# A minibinder against a DUF4406 domain-containing protein

The target is a DUF4406 domain-containing protein. Its binding site spans helices and neighboring strands, where aromatic side chains lie among polar and charged ones. The binder is a helical protein of 91 residues.

Target sequence: MRLFVIGPVTGIEDNNRPAFEAAARELHEALGCAVEIPHDTVPPDATWDAAMRLSIRAMMACDAVAMLDGWQGSRGASLEYNLAWDVGLGAKPVGWWLMQPRQVTPPPPCT

Starting binder: MATKKELLKEQEDFLKRVKKTKLKESDEDKYDDLLSEQNKLFDKFLMFDDPSREMNKAMQKGGYYARKGRNEKEFKKAAIKFAKLAIKALK

The two are predicted to dock like this:
């Protein structure tokens, strides 16, 4: 499984990269899955339009979406959230993902 | 983590508060308080694992209403529409 992180970028120091990296690390440690952030695909000097197109392309290559706190106040993250739901890509808060079982083979259920 | 009954109560209380609040003036404190509360309620709503049609519709449409509500002039209408949708899904 591969998660894509969305959240506020524009107008925040360092494009909010530390918050995205911290969330990606926490998700990887809890779930054992690959976690992608837009900053690894989108050049820092990209225009808003180019950044959004590259970010959406990267998101579509993932299996699900994790939202940082504050995503609802971000124009870009809100658009990505709506798109994810419209195409059936699972989109849930980071906190929801952290409560999920690890992405390694689960133990067999007791019957 | 809130139960559906607890979140339903919070959504109903929020709906009543929004309907009674005047936002015609540039009152950033009232707008910021209401927006913050709506965002917290939507995040709580998103924590549910309910595959029902009503819940999925509310989660999907909630994103559109959250975007509209970032405009202070549109906030009250958008917040009322989402709260009603969430209440229907939580019943």
């Amino acid at each position: 499984m591969r998660l894509f992180v969305i959240g506020p970028v524009t107008g925040i120091e360092d494009n909010n990269r530390p918050a995205f990296e911290a969330a990606a690390r926490e998700l990887h440690e809890a779930l054992g899955c690959a976690v992608e952030i837009p900053h690894d695909t989108v050049p820092p000097d990209a225009t808003w339009d180019a950044a959004m197109r590259l970010s959406i392309r990267a998101m579509m290559a993932c299996d699900a979406v994790a939202m940082l706190d504050g995503w609802q106040g971000s124009r870009g993250a809100s658009l990505e959230y709506n798109l994810a739901w419209d195409v059936g890509l699972g989109a849930k808060p980071v906190g929801w993902w952290l409560m999920q079982p690890r992405q390694v083979t689960p133990p067999p259920p007791c019957t | 983590m809130a139960t559906k009954k607890e979140l339903l109560k919070e959504q109903e209380d929020f709906l009543k508060r929004v309907k009674k609040t005047k936002l015609k003036e540039s009152d950033e404190d009232k707008y910021d308080d209401l927006l913050s509360e709506q965002n917290k309620l939507f995040d709580k709503f998103l924590m549910f694992d309910d595959p029902s049609r009503e819940m999925n519709k509310a989660m999907q449409k909630g994103g559109y209403y959250a975007r509209k509500g970032r405009n202070e002039k549109e906030f009250k209408k958008a917040a009322i529409k989402f709260a009603k949708l969430a209440i229907k899904a939580l019943k």

All structures and binding effects described here come from computation, not measurement.

At the start, binder helix 2 runs from target W71 and Q72 toward K92, P93 and W96, while helix 3 faces target Y81, N82, W85 and D86. Each variant is built on, and compared with, the best design so far, called the working design. Mutations always refer to the binder.

## Helix 1 and the contacts with target W96 and Q72

The binder is changed by Q11H, at a helix 1 glutamine with no steady hold on the target. What follows for predicted binding is impairment. Histidine makes no steady contact either, so the interface does not explain the decline.

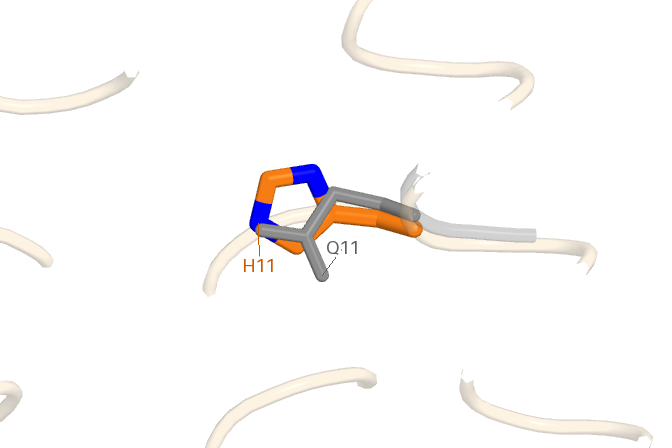
Q11H, with no target residue near enough to draw; close-ups show the old side chain in gray, the new one in orange and target residues in blue. Throughout, dashed lines are the polar contacts of just the one model drawn; the text counts only contacts that most of the models share.

The next variant combines R17K, away from the interface in helix 1, with D49E, at a loop aspartate that hydrogen-bonds to and rests against target W96. It is annotated as preserving predicted affinity. K17 stays out of contact, and E49 only grazes target W96 and M99. Binder L46 and F48 lose backbone hydrogen bonds to target K92, while F48 gains one to W96 and helix 3 adds packing, so the changes may cancel.

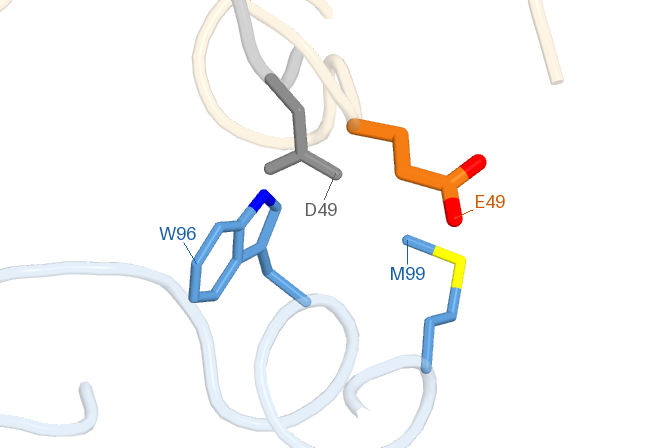
D49E near target W96 and M99, with the old binder laid onto the new pose.

N39D alters a helix 2 residue that lies against target Q72 and shares a backbone hydrogen bond with it, while A86M alters a helix 4 residue outside the interface. The computed call on the pair is favorable, and it becomes the working design. D39 keeps the same contacts and M86 makes no steady ones, but the pose shifts. Despite some losses along helix 2, binder D49 gains a backbone hydrogen bond to target K92, and binder D50 forms a salt bridge with K92 and meets W85. This better-anchored loop may explain the gain.

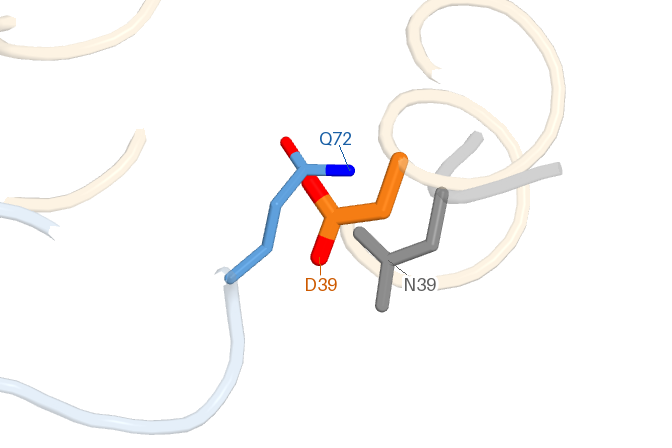
N39D beside target Q72.

D39N restores asparagine at the contact with target Q72. It is predicted to be neutral for binding, and D39 stays. The contacts are unchanged, as suits a bond involving the backbone. The preceding gain therefore probably owes more to A86M, by an indirect route, than to the added charge.

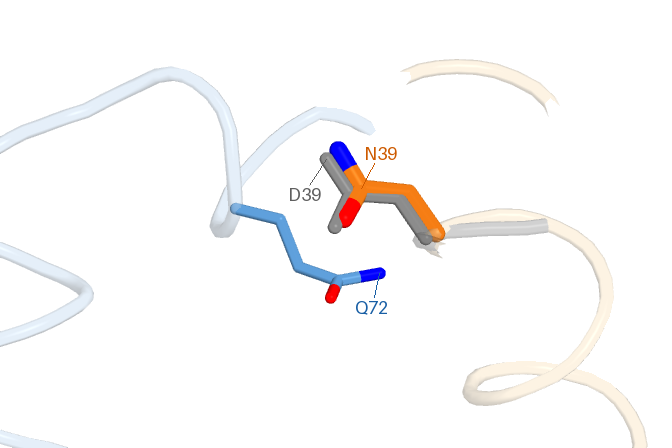
D39N beside target Q72.

## The end of helix 2 and the adjoining loop

M47A shortens a methionine that lies across target P93, G95, W96 and M99. For this variant, the modelled interface binds far worse. No reliable pose emerges, probably because alanine cannot cover this largely nonpolar patch.

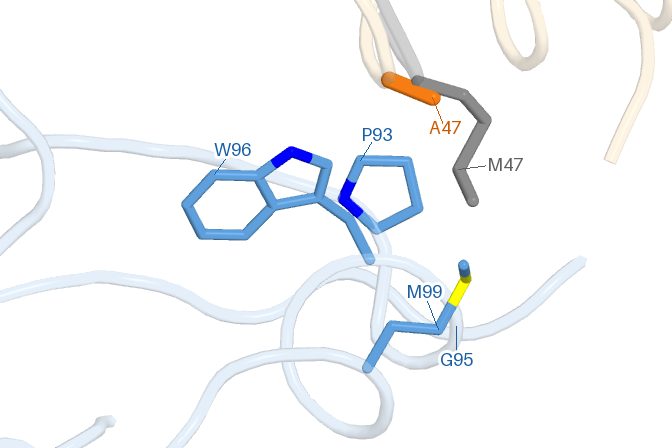
M47A with target P93, G95, W96 and M99.

Consider P51D, which replaces a loop proline resting on target W85. Relative to the working design, predicted affinity is sharply lowered. The binder can no longer be placed with confidence. Proline likely both stiffens the loop and offers a nonpolar surface to the indole ring, and aspartate does neither.

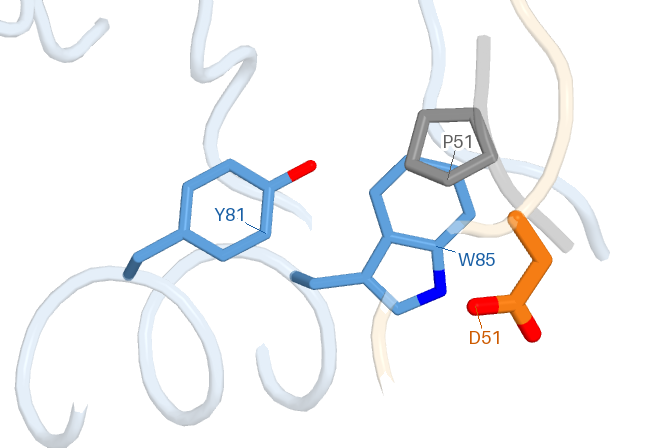
P51D near target Y81 and W85.

D43L changes a helix 2 aspartate hydrogen-bonded to target W71 and Q72, and D50M changes the loop aspartate that engages target K92 and W85. What follows in the prediction is severe impairment, with the pose left uncertain. Neither hydrophobic side chain can reproduce the polar bonds it replaces, although the loss cannot be assigned to either alone.

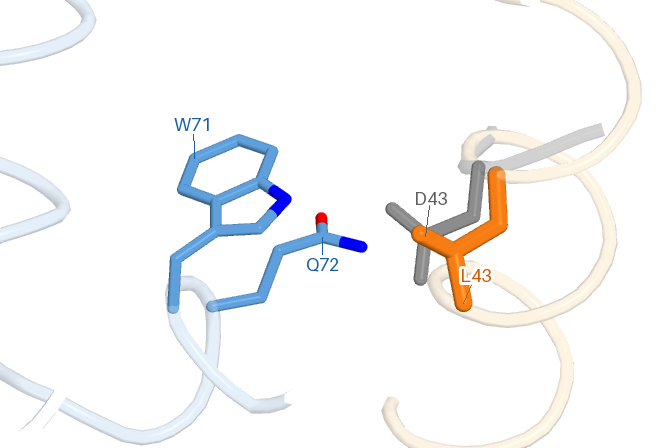
D43L near target W71 and Q72, with the variant laid onto the earlier design's pose.

D49E returns on its own, now at a residue whose contact is a backbone hydrogen bond to target K92. The variant is annotated as enhancing predicted affinity and is carried forward. E49 keeps that bond, and binder M59 gains packing against target Y81. The local contacts offer little explanation, but the shifted pose or the absence of R17K may account for the contrast with the earlier pairing.

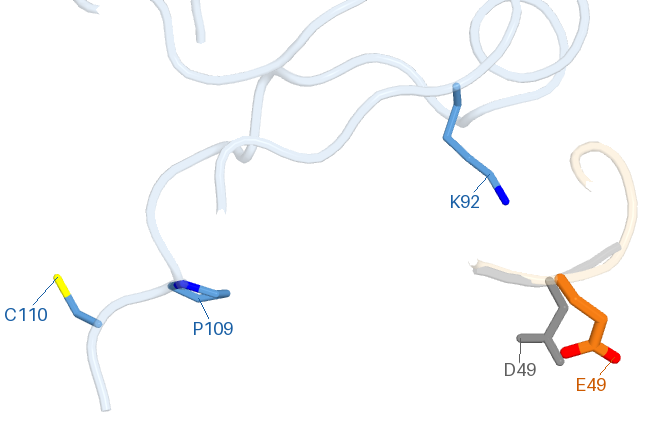
D49E near target K92, P109 and C110.

## Helices 2 and 3 around target W71 and Y81

D43E lengthens an acid that, in the working design, hydrogen-bonds to target W71. The computed call is neutral, so D43 stays. Glutamate bonds to both W71 and Q72, while binder M59 loses touch with target Y81. Either carboxylate appears able to serve here.

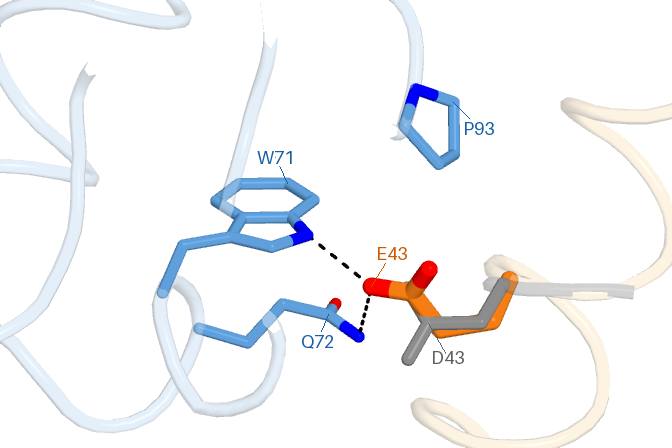
D43E with target W71, Q72 and P93.

F42Y adds a hydroxyl to the ring lying against target W71 and Y81. It comes with L46A, which trims a leucine that contacts target P93 and shares a backbone hydrogen bond with K92. Together they are predicted to be highly unfavorable for binding, and no dependable pose is found. A poorly accommodated hydroxyl, a gap left by alanine, or both could be responsible.

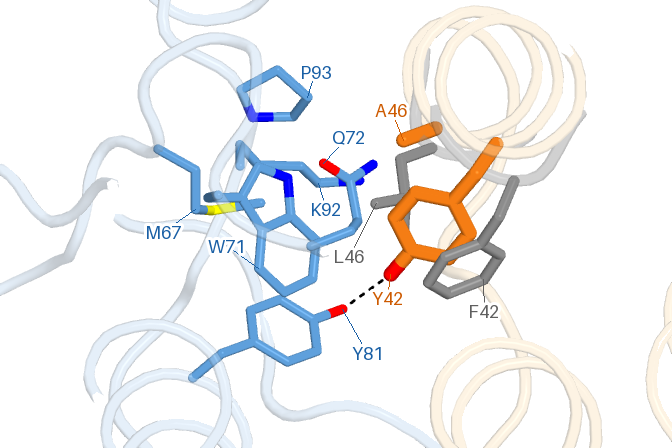
F42Y and L46A among target M67, W71, Q72, Y81, K92 and P93.

R53G removes a helix 3 side chain that only brushes target D86. For this variant, the modelled interface binds much worse. Glycine makes no steady contact, but so faint a lost interaction hardly explains the drop. Glycine may destabilize the helix, and the arginine's attraction to the acidic D86 may also matter.

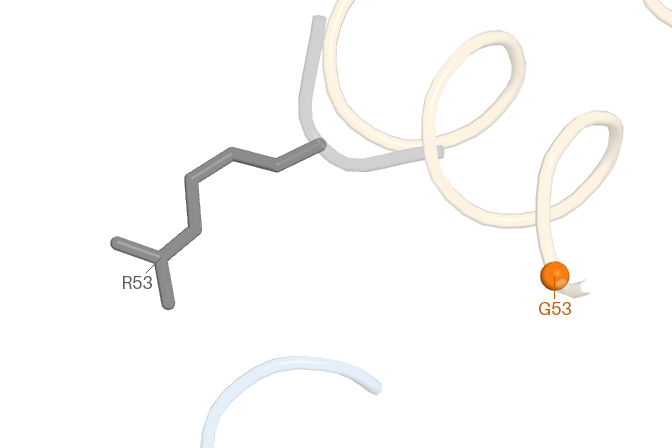
R53G, with the old binder laid onto the new pose and no target residue close enough to draw.

Consider L46M, at the leucine beside target K92 and P93. Predicted affinity is greatly lowered. Methionine keeps those contacts and also reaches target M67, Y81 and W85, but binder E49 loses its backbone bond to K92 and binder M59 leaves Y81. The longer, more flexible chain may disturb the seating of its neighbors, so wider contact need not mean a better fit.

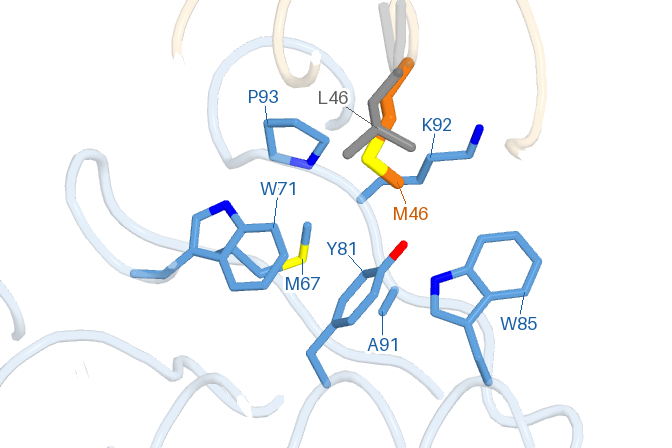
L46M surrounded by target M67, W71, Y81, W85, K92 and P93.

The binder is changed by M47D, where methionine now covers target G95 and W96. The predicted result is a large impairment, with no trustworthy pose. As with alanine, nonpolar coverage is probably lost, and burying a carboxylate would add a further cost.

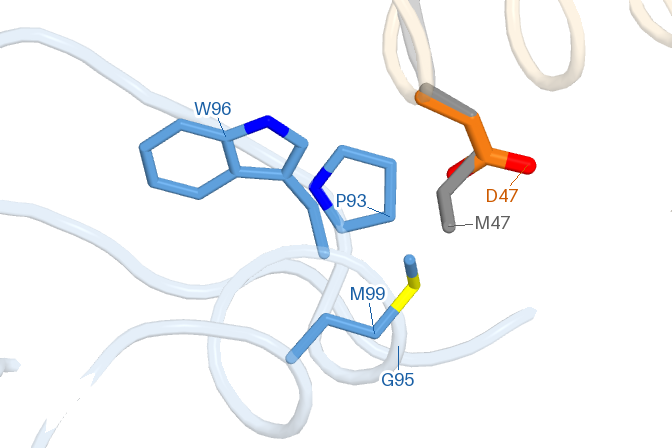
M47D near target P93, G95, W96 and M99, with the variant laid onto the earlier design's pose.

M47W changes the same methionine, alongside N56W at a helix 3 asparagine that hydrogen-bonds to and leans on target Y81. The variant is annotated as strongly lowering predicted affinity. Binder W47 covers target G95, W96 and M99, while binder W56 spreads over target W71, S78, Y81, N82 and W85. However, binder F42, E49 and D50 lose their contacts with target Y81, K92 and W85, respectively. The added bulk may unseat the interface, though neither tryptophan is tested alone.

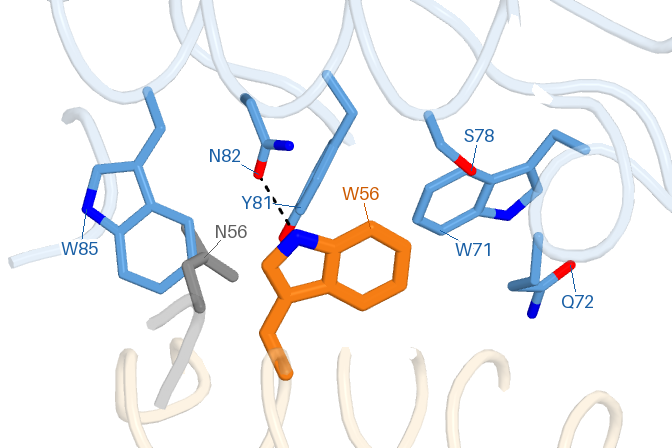
N56W among target W71, Q72, S78, Y81, N82 and W85.

F42V shrinks the residue that meets target W71 and Y81. Its computed effect on binding is neutral, and F42 is retained. Valine still touches W71, and binder L46 takes up contact with Y81. An aromatic ring thus seems dispensable while leucine is present to compensate.

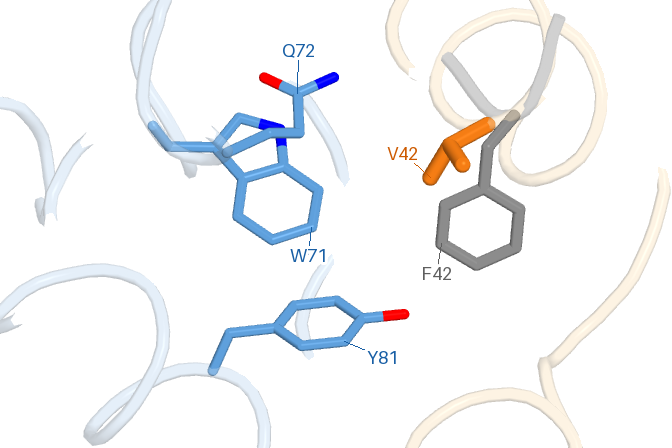
F42V with target W71, Q72 and Y81.

D43S shortens the hydrogen-bond partner of target W71, and N56E puts an acid in place of the asparagine on target Y81. The pair is predicted to be very unfavorable for binding. S43 bonds to target Q72 instead, while E56 gives up Y81 and sits near target D86. Repulsion between these acids is a plausible cause, but losing the W71 bond may contribute.

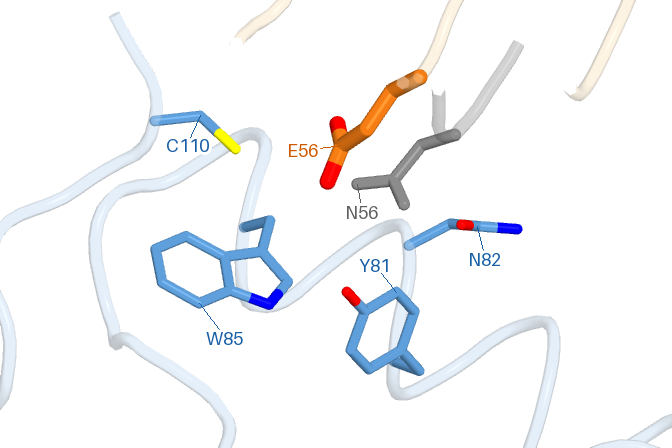
N56E near target Y81, N82, W85 and C110.

N56I makes the same Y81-facing position nonpolar. For this variant, the modelled interface binds better, and it becomes the working design. Isoleucine trades the hydrogen bond for packing against both target Y81 and W85. Binder D50 and P51 stop packing against W85, but P51 gains a backbone hydrogen bond to it and R53 settles against it. A medium-sized hydrophobic side chain likely suits these aromatic rings without crowding them.

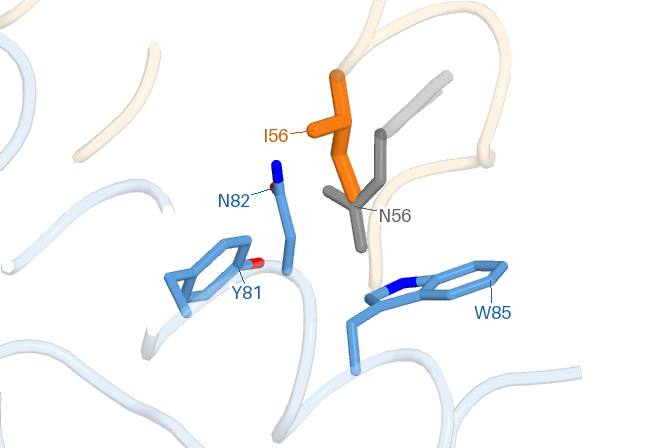
N56I with target Y81, N82 and W85.

## Helices 1 and 2 away from the interface

Consider D33K, a charge reversal at a helix 2 position with no steady target contact. Predicted affinity is neither raised nor lowered, and D33 stays. Lysine also remains clear of the target, which probably explains the tolerance.

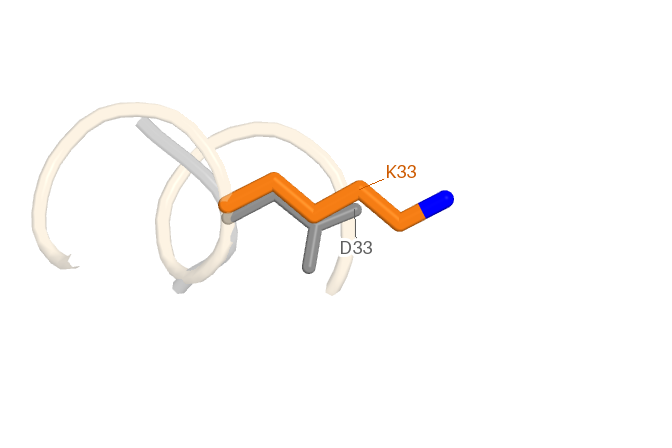
D33K, with no target residue close enough to draw.

The binder is again changed by Q11H, with the glutamine still outside the interface. No net effect on binding is predicted, and Q11 is kept. Histidine again makes no steady contact, so its earlier penalty may depend on the background or reflect variation in the prediction.

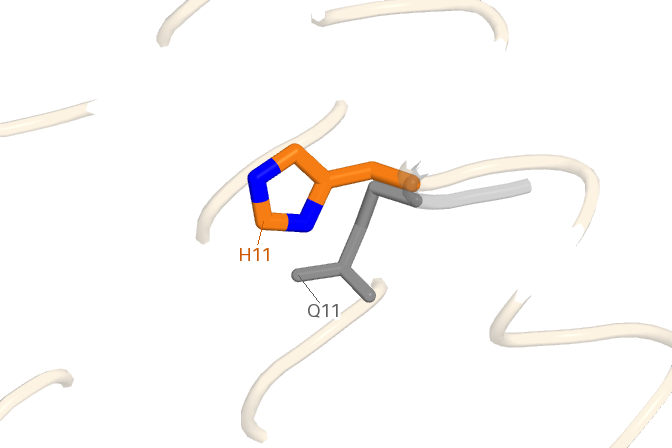
Q11H, with no target residue in drawing range.

## The resulting interface

The best design carries N39D, D49E, N56I and A86M. It is predicted to bind far better than the starting design, with a confidently modelled interface.

Final binder: MATKKELLKEQEDFLKRVKKTKLKESDEDKYDDLLSEQDKLFDKFLMFEDPSREMIKAMQKGGYYARKGRNEKEFKKAAIKFAKLMIKALK

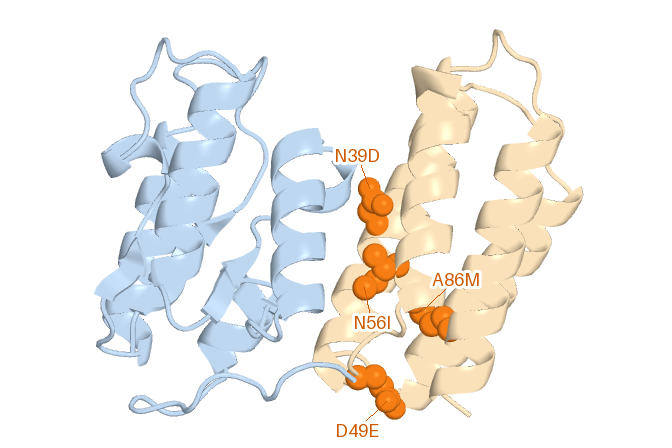
The whole final complex, with the target in pale blue, the binder in pale orange and side chains that differ from the start as orange spheres.

The predictions favor closely fitted hydrophobic side chains: binder L46 at target P93, M47 over G95 and W96, and I56 against Y81 and W85. Position 42 accepts phenylalanine or valine against target W71. In the loop, they favor proline at 51 and, in the shifted pose, glutamate at 49. M86 belongs to the favored design despite lying outside the interface.

Polar contacts frame this packing. Binder position 43 takes either acid to hydrogen-bond with target W71 and Q72, even with target D69 nearby, and position 39 accepts aspartate or asparagine at Q72. Binder D50 and R53 form salt bridges with target K92 and D86, respectively, and binder Q60 hydrogen-bonds to target N82.

The predictions disfavor alanine or aspartate at 47, methionine at 46, aspartate at 51 and glycine at 53. Paired mutations also caution, less specifically, against tryptophans at 47 and 56, an acid at 56 near target D86, and hydrophobic replacements for the acids at 43 and 50.